# Nanobody variants against a SWIM-type domain-containing protein

The target was a SWIM-type domain-containing protein from the Terrabacteria group.

Target sequence: MSKTSDALLDDPQNARAYRAMMGLIQKQLTVIVFIPGIAWVVNSTMSGKPHEYMVTKNGTWACTCPDFTKRQKPCKHIAAVKLLTEQSV

Starting nanobody, numbered sequentially: QVQLVESGGGLVQAEGSLRLSCLVSGDTFSNGLLGWYRQAPGKQREFVARILGEDIITYADSVRGRFTISKDNSKKTLYLQMGSLQPEDTAVYYCRLDFYYSYWGQGTQVTVSS

The two are predicted to dock like this:
């Protein structure tokens, strides 16, 4: 994983990382370990309503949220789990 | 432009303590992902600890229970309190800020003698 995970806000993937950071700081995203190293529950109030999503890592990252299911690319929920769990440089 | 300046390194005996400081210029301190990394001679730089916001903290397994990361937003200063130091903790310690880009300090040397 790149140690220069720059938050390039003009890039949609970097904007999701930024939103994950802000959501965690503001307690609008919370992450609970479901299966260590494999699955996490992400609770979100960022839309103004509570939502619960499952993030998984089984070879590849996935999430049950609409953003991931439509795009098949990392969403802010995956970014939040990575921010809390990865020890990359 | 963001600049990070580490201080507080030095020579300490095993089982001793040190506190590192990292002064951060710019306005991104409070909301950035702030961290400490270290690089021993002949090794790759490795993660030590990071803090996001006020209370979202992660430690490398090798330092958990011995090191404490903290910050003071009014002083724009990130800290690493290092206790129970061992010779294998000898390294150059770098602070890092991730917000828009990743920024590194120039490092401070910590040497733990047996």
């Amino acid at each position: 994983m790149s140690k220069t995970s720059d938050a390039l806000l003009d890039d949609p993937q970097n904007a999701r990382a930024y939103r994950a950071m802000m959501g965690l700081i503001q307690k609008q995203l919370t992450v609970i370990v479901f299966i260590p190293g494999i699955a996490w529950v992400v609770n979100s109030t960022m839309s103004g309503k509570p939502h619960e999503y499952m993030v998984t890592k089984n070879g590849t990252w996935a999430c049950t949220c609409p953003d991931f299911t439509k795009r098949q690319k990392p969403c802010k929920h995956i970014a939040a789990v990575k921010l809390l769990t990865e020890q990359s440089v | 432009q963001v600049q990070l300046v580490e201080s507080g390194g030095g020579l300490v005996q095993a089982e001793g303590s040190l506190r590192l400081s990292c002064l951060v210029s710019g306005d991104t301190f409070s909301n950035g992902l702030l961290g400490w990394y270290r690089q021993a001679p002949g090794k790759q730089r490795e993660f030590v600890a990071r803090i996001l916001g006020e209370d979202i903290i992660t430690y490398a397994d090798s330092v958990r229970g011995r090191f404490t990361i903290s910050k003071d937003n009014s002083k724009k200063t990130l800290y690493l309190q290092m206790g129970s130091l061992q010779p294998e903790d000898t390294a150059v310690y770098y602070c890092r800020l991730d917000f828009y880009y990743s920024y590194w300090g120039q490092g401070t040397q910590v040497t733990v003698s047996s």

All structures and effects on binding described here came from computation, not experiment.

## Tyrosine 59 to valine

In the tyrosine 59 to valine variant, predicted binding was stronger than in the starting design. Both side chains at this CDR2 position only grazed the target's Gln87, so the contacts did not explain the gain. This variant became the reference.

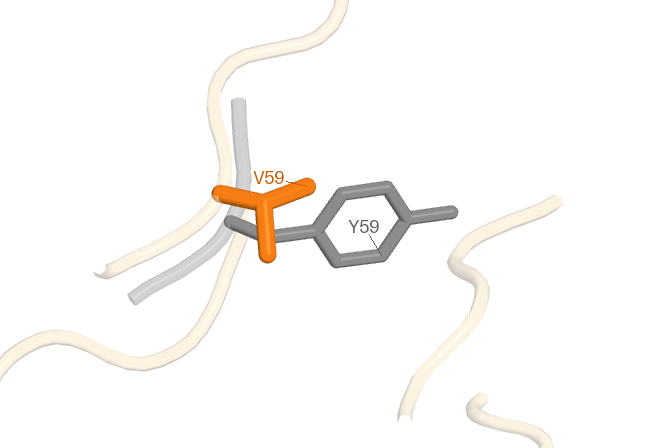
Tyrosine 59 to valine, with the old side chain gray and the new one orange; target residues, blue in close-ups, are too distant to appear here. Only one of the repeated predictions is pictured each time, with dashes for its possible hydrogen bonds; the discussion ignores those that don't recur across predictions.

## Leucine 52 to phenylalanine

The binder with leucine 52 to phenylalanine was predicted to underperform the reference badly. Leu52 in CDR2 had rested against the target's Met21, Leu24 and Ile25, whereas the variant could not be placed reliably. A rigid ring may have fitted this hydrophobic patch poorly.

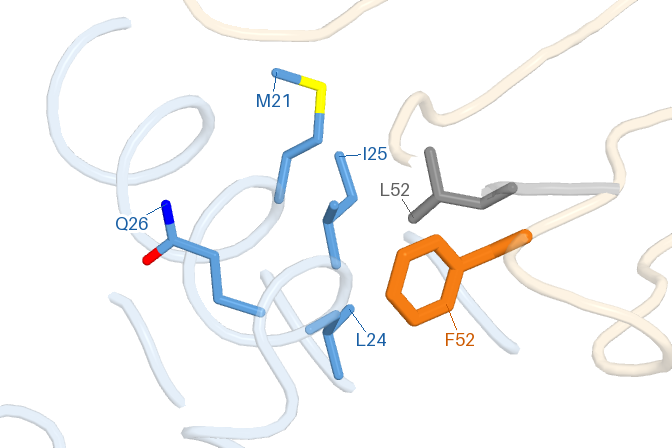
Leucine 52 to phenylalanine beside target Met21, Leu24, Ile25 and Gln26.

## Asparagine 31 to isoleucine, phenylalanine 99 to leucine

Relative to the reference, Ile31 and Leu99 together made a far better predicted binder. In CDR1, Asn31 had touched target Met22; Ile31 lay against Ser5 and Tyr18. In CDR3, Phe99 had packed against target Tyr18 alone; Leu99 also reached Leu8, Leu9, Asn14 and Met21.

The pose shifted, and binder Asp55 lost its salt bridge to target Lys27. Broader nonpolar packing on the helices probably outweighed this, though neither replacement could be credited alone. Both were carried forward.

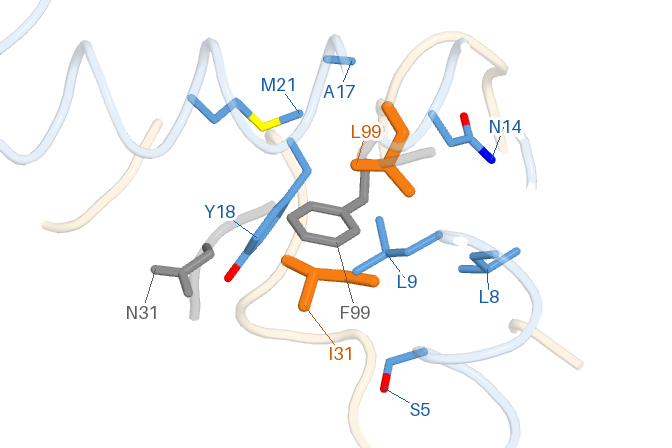
Both replacements near target Ser5, Leu8, Asn14 and Tyr18, with the old binder laid onto the new pose.

## Leucine 33 to threonine, tyrosine 101 to arginine

Thr33 with Arg101 was expected to weaken the complex greatly. Leu33 had packed against target Leu83, which the shorter threonine hardly reached. Tyr101 had contacted target Asp11 and Asn14, hydrogen-bonding to the latter through backbone, while arginine merely brushed Leu8. Either loss could have mattered, and both replacements were dropped.

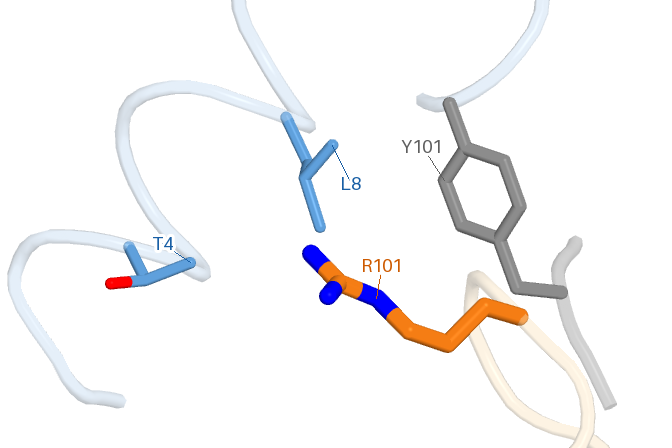
Tyrosine 101 to arginine near target Thr4 and Leu8, with the old binder laid onto the new pose.

## Isoleucine 31 to tryptophan, glycine 32 to valine, arginine 50 to isoleucine

With Trp31, Val32 and Ile50 in place, the binder was predicted to hold the target more loosely. Trp31 kept target Tyr18 and traded Ser5 for Met22 and Ile25. Val32 packed against Tyr18 and Met21, where glycine had only skimmed Met21. Ile50 touched target Gln87 but could not reproduce arginine's hydrogen bonds to the Leu83 and Leu84 backbone, a loss that may have outweighed the added packing. The reference stood.

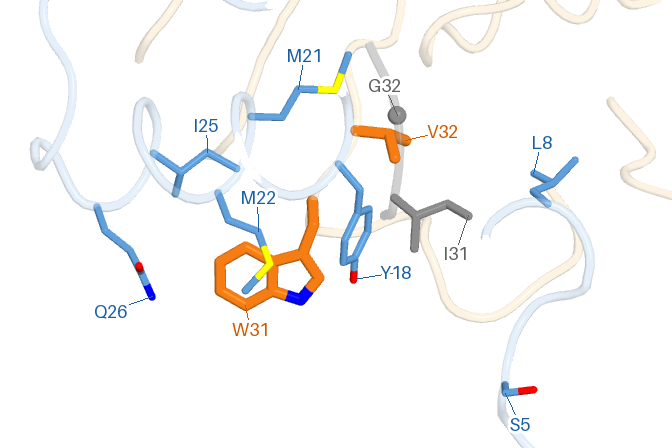
Isoleucine 31 to tryptophan and glycine 32 to valine near target Tyr18, Met21, Met22 and Ile25.

## Leucine 33 to lysine

For the leucine 33 to lysine variant, the computed strength of binding grew. Lys33 preserved leucine's packing against target Leu83 and added a hydrogen bond to its backbone. Lysine's long hydrocarbon stem and terminal amine plausibly suited a spot offering both a nonpolar side chain and a carbonyl. This became the reference.

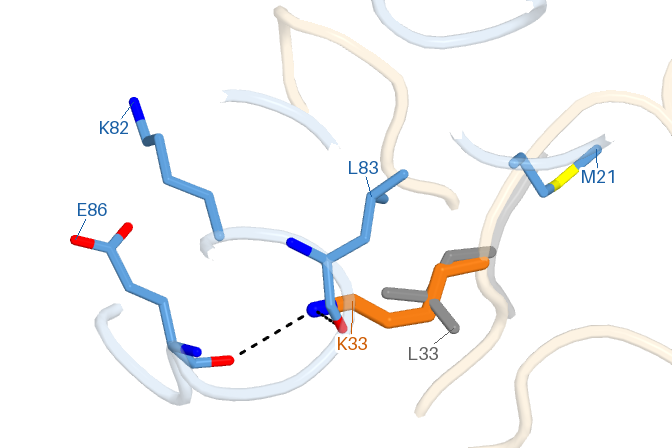
Leucine 33 to lysine beside target Met21, Lys82, Leu83 and Glu86.

## Serine 30 to glycine, threonine 58 to leucine

In the Gly30/Leu58 variant, modelled binding was much weaker than in the reference. Ser30 had grazed target Met21, and glycine grazed Ile25. Leu58 packed against target Gln87, which threonine had scarcely touched. However, binder Asp27 lost its hydrogen bonds to target Ser5, and binder Val2 left Leu8, suggesting a loosened hold on the first helix. The pair was set aside.

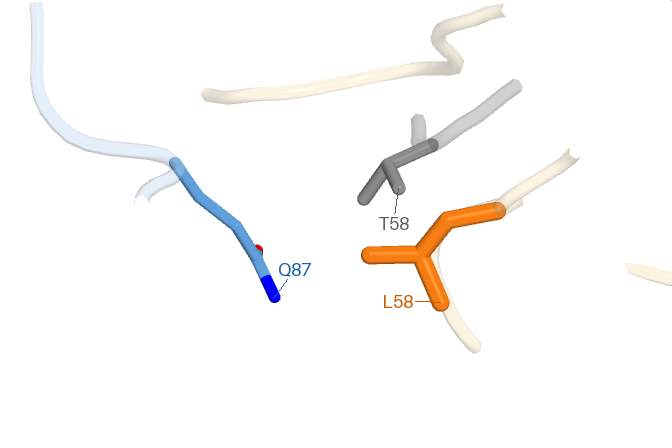
Threonine 58 to leucine beside target Gln87.

## Threonine 28 to isoleucine

The binder with threonine 28 to isoleucine fell far short of the reference in predicted binding. This CDR1 position moved from target Thr4 to Ser5, and binder Ile31 lost target Leu8. These small changes did not readily explain so large a drop. Threonine stayed.

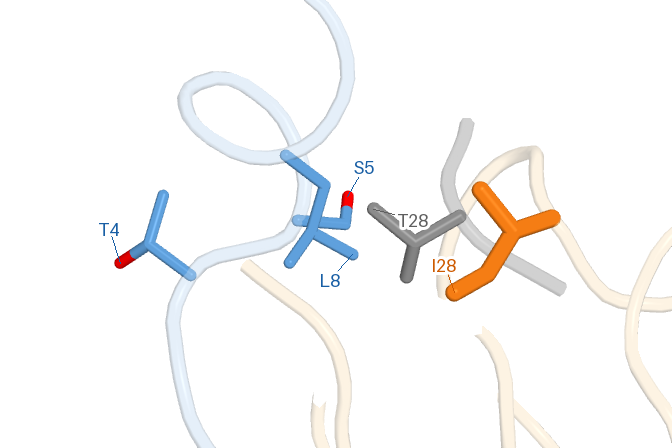
Threonine 28 to isoleucine near target Thr4, Ser5 and Leu8.

## Leucine 52 to proline

Relative to the reference, leucine 52 to proline made a far poorer predicted binder. Leucine had covered target Met21 and Leu24; proline yielded no dependable pose. Its short ring and constrained backbone may have disturbed CDR2.

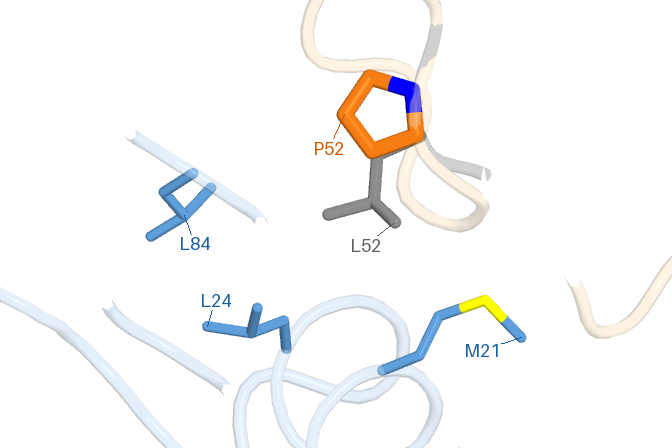
Leucine 52 to proline near target Met21, Leu24 and Leu84, with the variant laid onto the earlier pose.

## Leucine 99 to valine

Leucine 99 to valine was expected to weaken the complex sharply. Leucine had nestled among target Leu8, Asn14, Ala17 and Tyr18, while valine only brushed Tyr18 and Met21. Being one carbon shorter, it probably lacked the reach to fill this site.

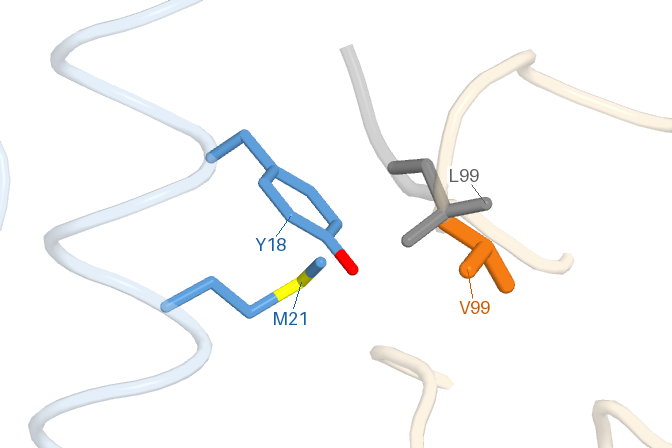
Leucine 99 to valine near target Tyr18 and Met21, with the old binder laid onto the new pose.

## Threonine 28 to isoleucine, serine 30 to glycine

With Ile28 and Gly30 in place, predicted binding remained about as before. Ile28 kept threonine's contact with target Thr4 and added Ser5, while position 30 still skimmed Met21. Glycine apparently offset the cost of Ile28 alone, perhaps through loop flexibility. The reference was unchanged.

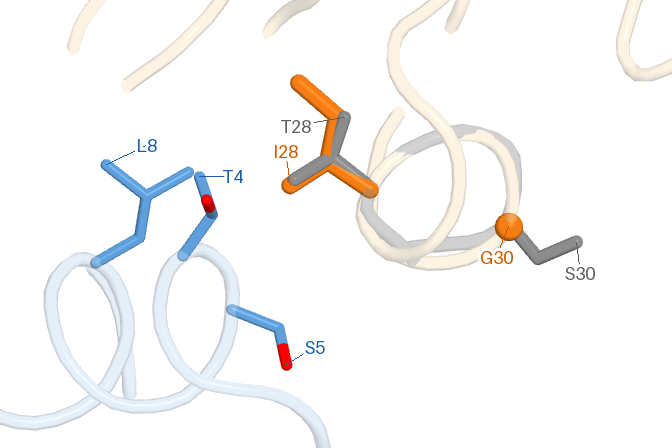
Threonine 28 to isoleucine and serine 30 to glycine near target Thr4, Ser5 and Leu8.

## Threonine 28 to isoleucine, serine 30 to glycine, glycine 53 to glutamine

For the Ile28/Gly30/Gln53 variant, the computed strength of binding shrank drastically. Gly53 in CDR2 had lain just within reach of target Ile25, and the variant had no trustworthy pose. Only Gln53 distinguished it from the preceding variant, so glutamine seemed poorly tolerated in this combination. None of the three was kept.

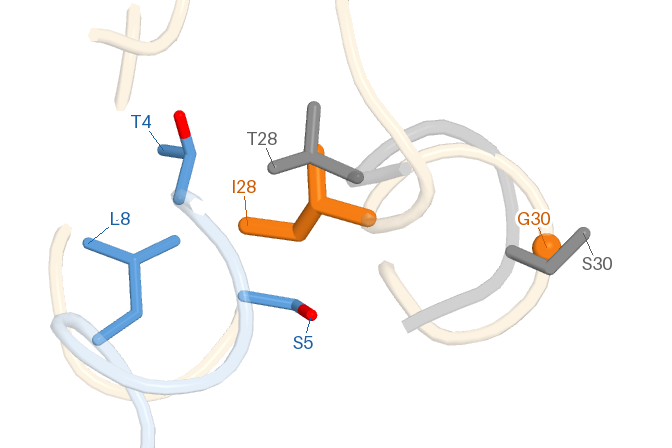
The replacements at 28 and 30 near target Thr4, Ser5 and Leu8, with the variant laid onto the earlier pose.

## Serine 30 to glycine, glycine 53 to glutamine, threonine 58 to leucine

In the Gly30/Gln53/Leu58 variant, predicted binding was stronger than in the reference. Gln53 and Leu58 turned glancing contacts into packing against target Ile25 and Gln87, respectively, while Gly30 remained peripheral. Binder Asp55 regained its salt bridge to target Lys27, though binder Leu52 lost Met21.

Gly30 and Leu58 had fared badly without Gln53, so glutamine made the difference here, possibly by bracing CDR2 against the target. Its effect evidently depended on the accompanying replacements. All three entered the reference.

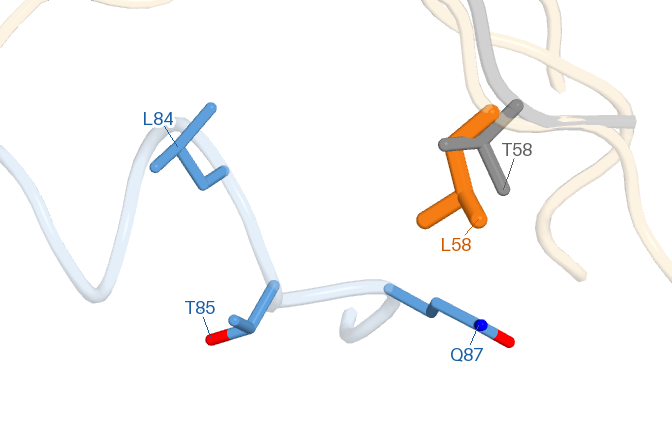
Threonine 58 to leucine near target Leu84, Thr85 and Gln87.

## Tyrosine 100 to valine

The binder with tyrosine 100 to valine was predicted to underperform the reference by a wide margin. Valine kept tyrosine's contacts with target Gln13 and Asn14, including the backbone hydrogen bond. Elsewhere, binder Lys33 lost its hydrogen bond to target Leu83, and binder Leu52 slid from Leu24 to Met21. The ring may have helped seat the whole interface, and it was retained.

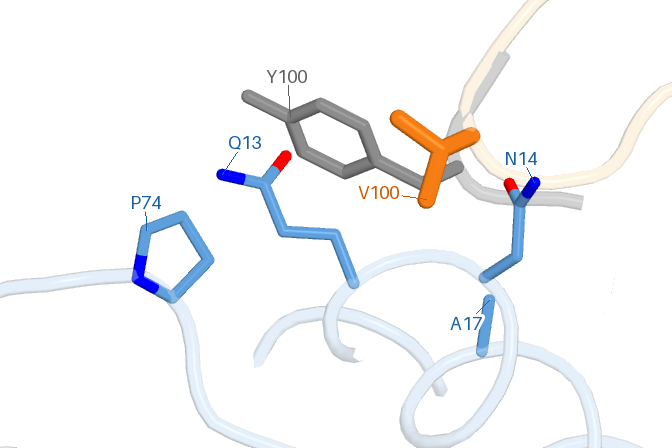
Tyrosine 100 to valine near target Gln13, Asn14, Ala17 and Pro74.

## Isoleucine 31 to threonine, leucine 52 to proline, leucine 99 to glycine

Relative to the reference, Thr31, Pro52 and Gly99 made a much poorer predicted binder, with no reliable pose. The replacements stripped nonpolar bulk from positions facing target Leu8, Tyr18 and Leu24. Pro52 had already been damaging alone, so the other two could not be judged separately.

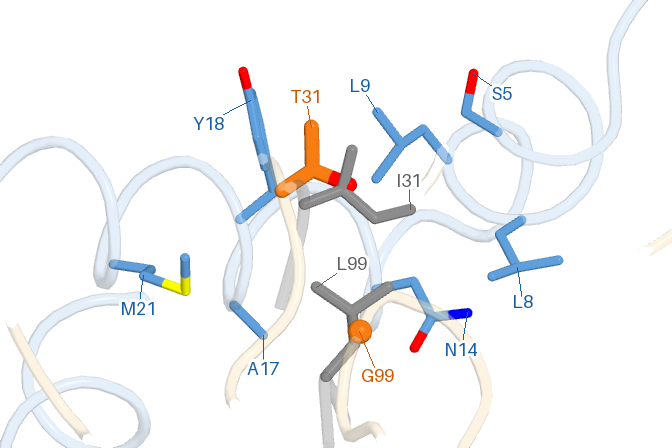
Leucine 99 to glycine and isoleucine 31 to threonine near target Leu8, Asn14 and Tyr18, with the variant laid onto the earlier pose.

## Isoleucine 31 to leucine, glycine 32 to leucine, tyrosine 101 to glutamate

Leu31, Leu32 and Glu101 together were expected to weaken the complex severely. Ile31 had contacted target Ser5, Leu8 and Tyr18, Gly32 had grazed Met21, and Tyr101 had held Asn14. No convincing pose emerged. Crowding at 32 or loss of the ring at 101 might have contributed, and the reference stood.

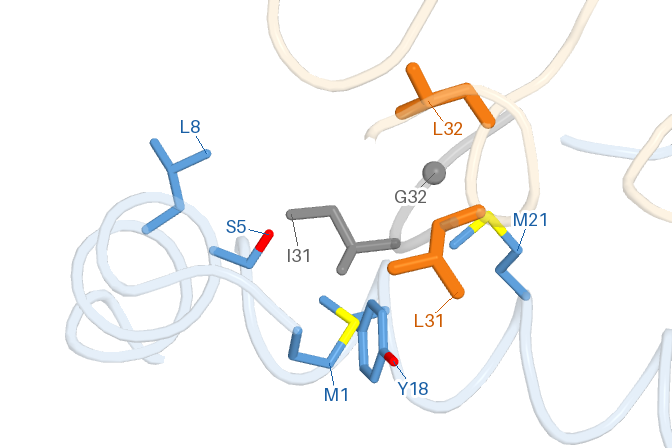
Isoleucine 31 to leucine and glycine 32 to leucine near target Ser5, Leu8, Tyr18 and Met21.

## Leucine 58 to isoleucine

With leucine 58 changed to isoleucine, the binder was predicted to hold the target far more loosely. Leucine had lain against target Gln87, whereas the isomer left the pose uncertain. Branching near the backbone was no sufficient explanation, since similarly branched threonine had served in earlier references. Leucine stayed.

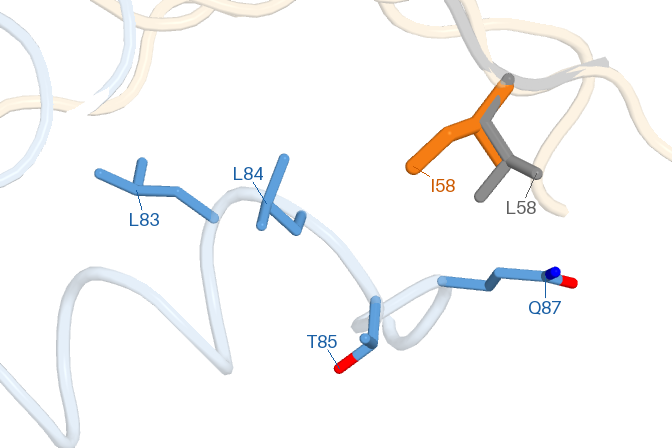
Leucine 58 to isoleucine near target Leu84, Thr85 and Gln87, with the variant laid onto the earlier pose.

## Leucine 52 to isoleucine, aspartate 55 to glutamate, leucine 58 to asparagine

For the Ile52/Glu55/Asn58 variant, modelled binding strength shrank greatly. Ile52 gave up target Leu24 and only brushed Met21. Glu55 lost the salt bridge to target Lys27 despite keeping its charge, and Asn58 let go of Gln87. The pose shifted, probably because CDR2 lost several holds at once. The set was discarded.

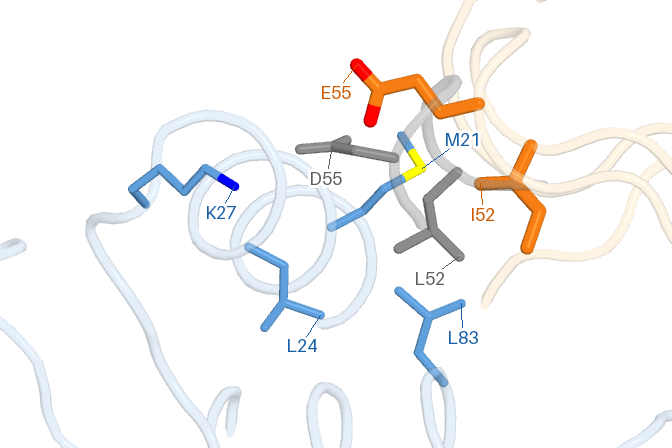
Leucine 52 to isoleucine and aspartate 55 to glutamate near target Met21, Leu24 and Lys27.

## Leucine 99 to phenylalanine

In the leucine 99 to phenylalanine variant, predicted binding was far weaker than in the reference, and the pose was unresolved. Phenylalanine had been accommodated in the starting pose, but perhaps no longer fitted where leucine sat among target Leu8, Asn14, Ala17 and Tyr18. Leucine was kept.

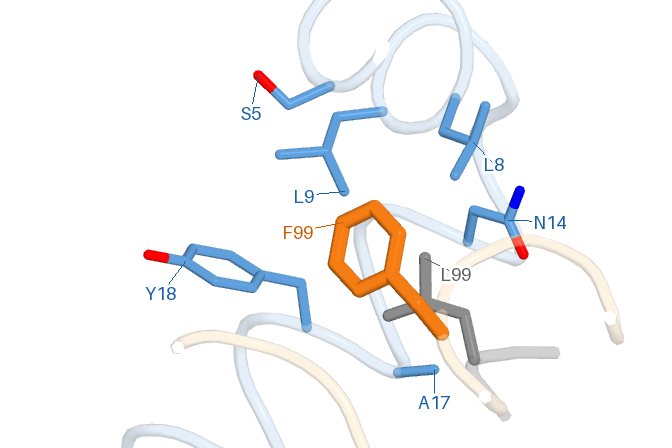
Leucine 99 to phenylalanine near target Leu8, Asn14, Ala17 and Tyr18, with the variant laid onto the earlier pose.

## The final design and what the target wants

The best design carried Gly30, Ile31, Lys33, Gln53, Leu58, Val59 and Leu99. Its predicted binding far exceeded that of the start, and its interface was modelled with confidence.

Final sequence: QVQLVESGGGLVQAEGSLRLSCLVSGDTFGIGKLGWYRQAPGKQREFVARILQEDIILVADSVRGRFTISKDNSKKTLYLQMGSLQPEDTAVYYCRLDLYYSYWGQGTQVTVSS

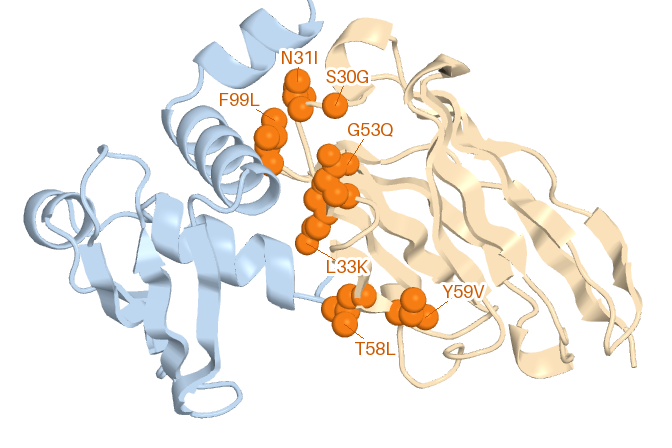
The final complex, with the target pale blue, the binder pale orange and side chains differing from the start as orange spheres.

The predictions favored closely fitted aliphatic side chains against the target's helices: Ile31 and Leu99 at target Leu8 and Tyr18, and Leu52 at target Leu24. Binder tyrosines 100 and 101 covered target Asn14, while binder Asp27 hydrogen-bonded to target Thr4 and Ser5.

Toward the target's C-terminus, they favored long hydrogen-bond donors, with binder Lys33 and Arg50 reaching the backbone around target Leu83 and Leu84. Binder Phe47 and Leu58 met target Gln87, and framework Tyr37, Arg45 and Trp104 packed against target Val89. The Asp55 salt bridge to target Lys27 appeared secondary, since it also formed in poorer variants.

The predictions disfavored every alternative tried at binder positions 52 and 99 in place of leucine, as well as valine at 100 and isoleucine at 58. Replacements at 28, 30, 53 and 58 depended on one another and were best judged as combinations, with Gly30, Gln53 and Leu58 favored alongside the original Thr28.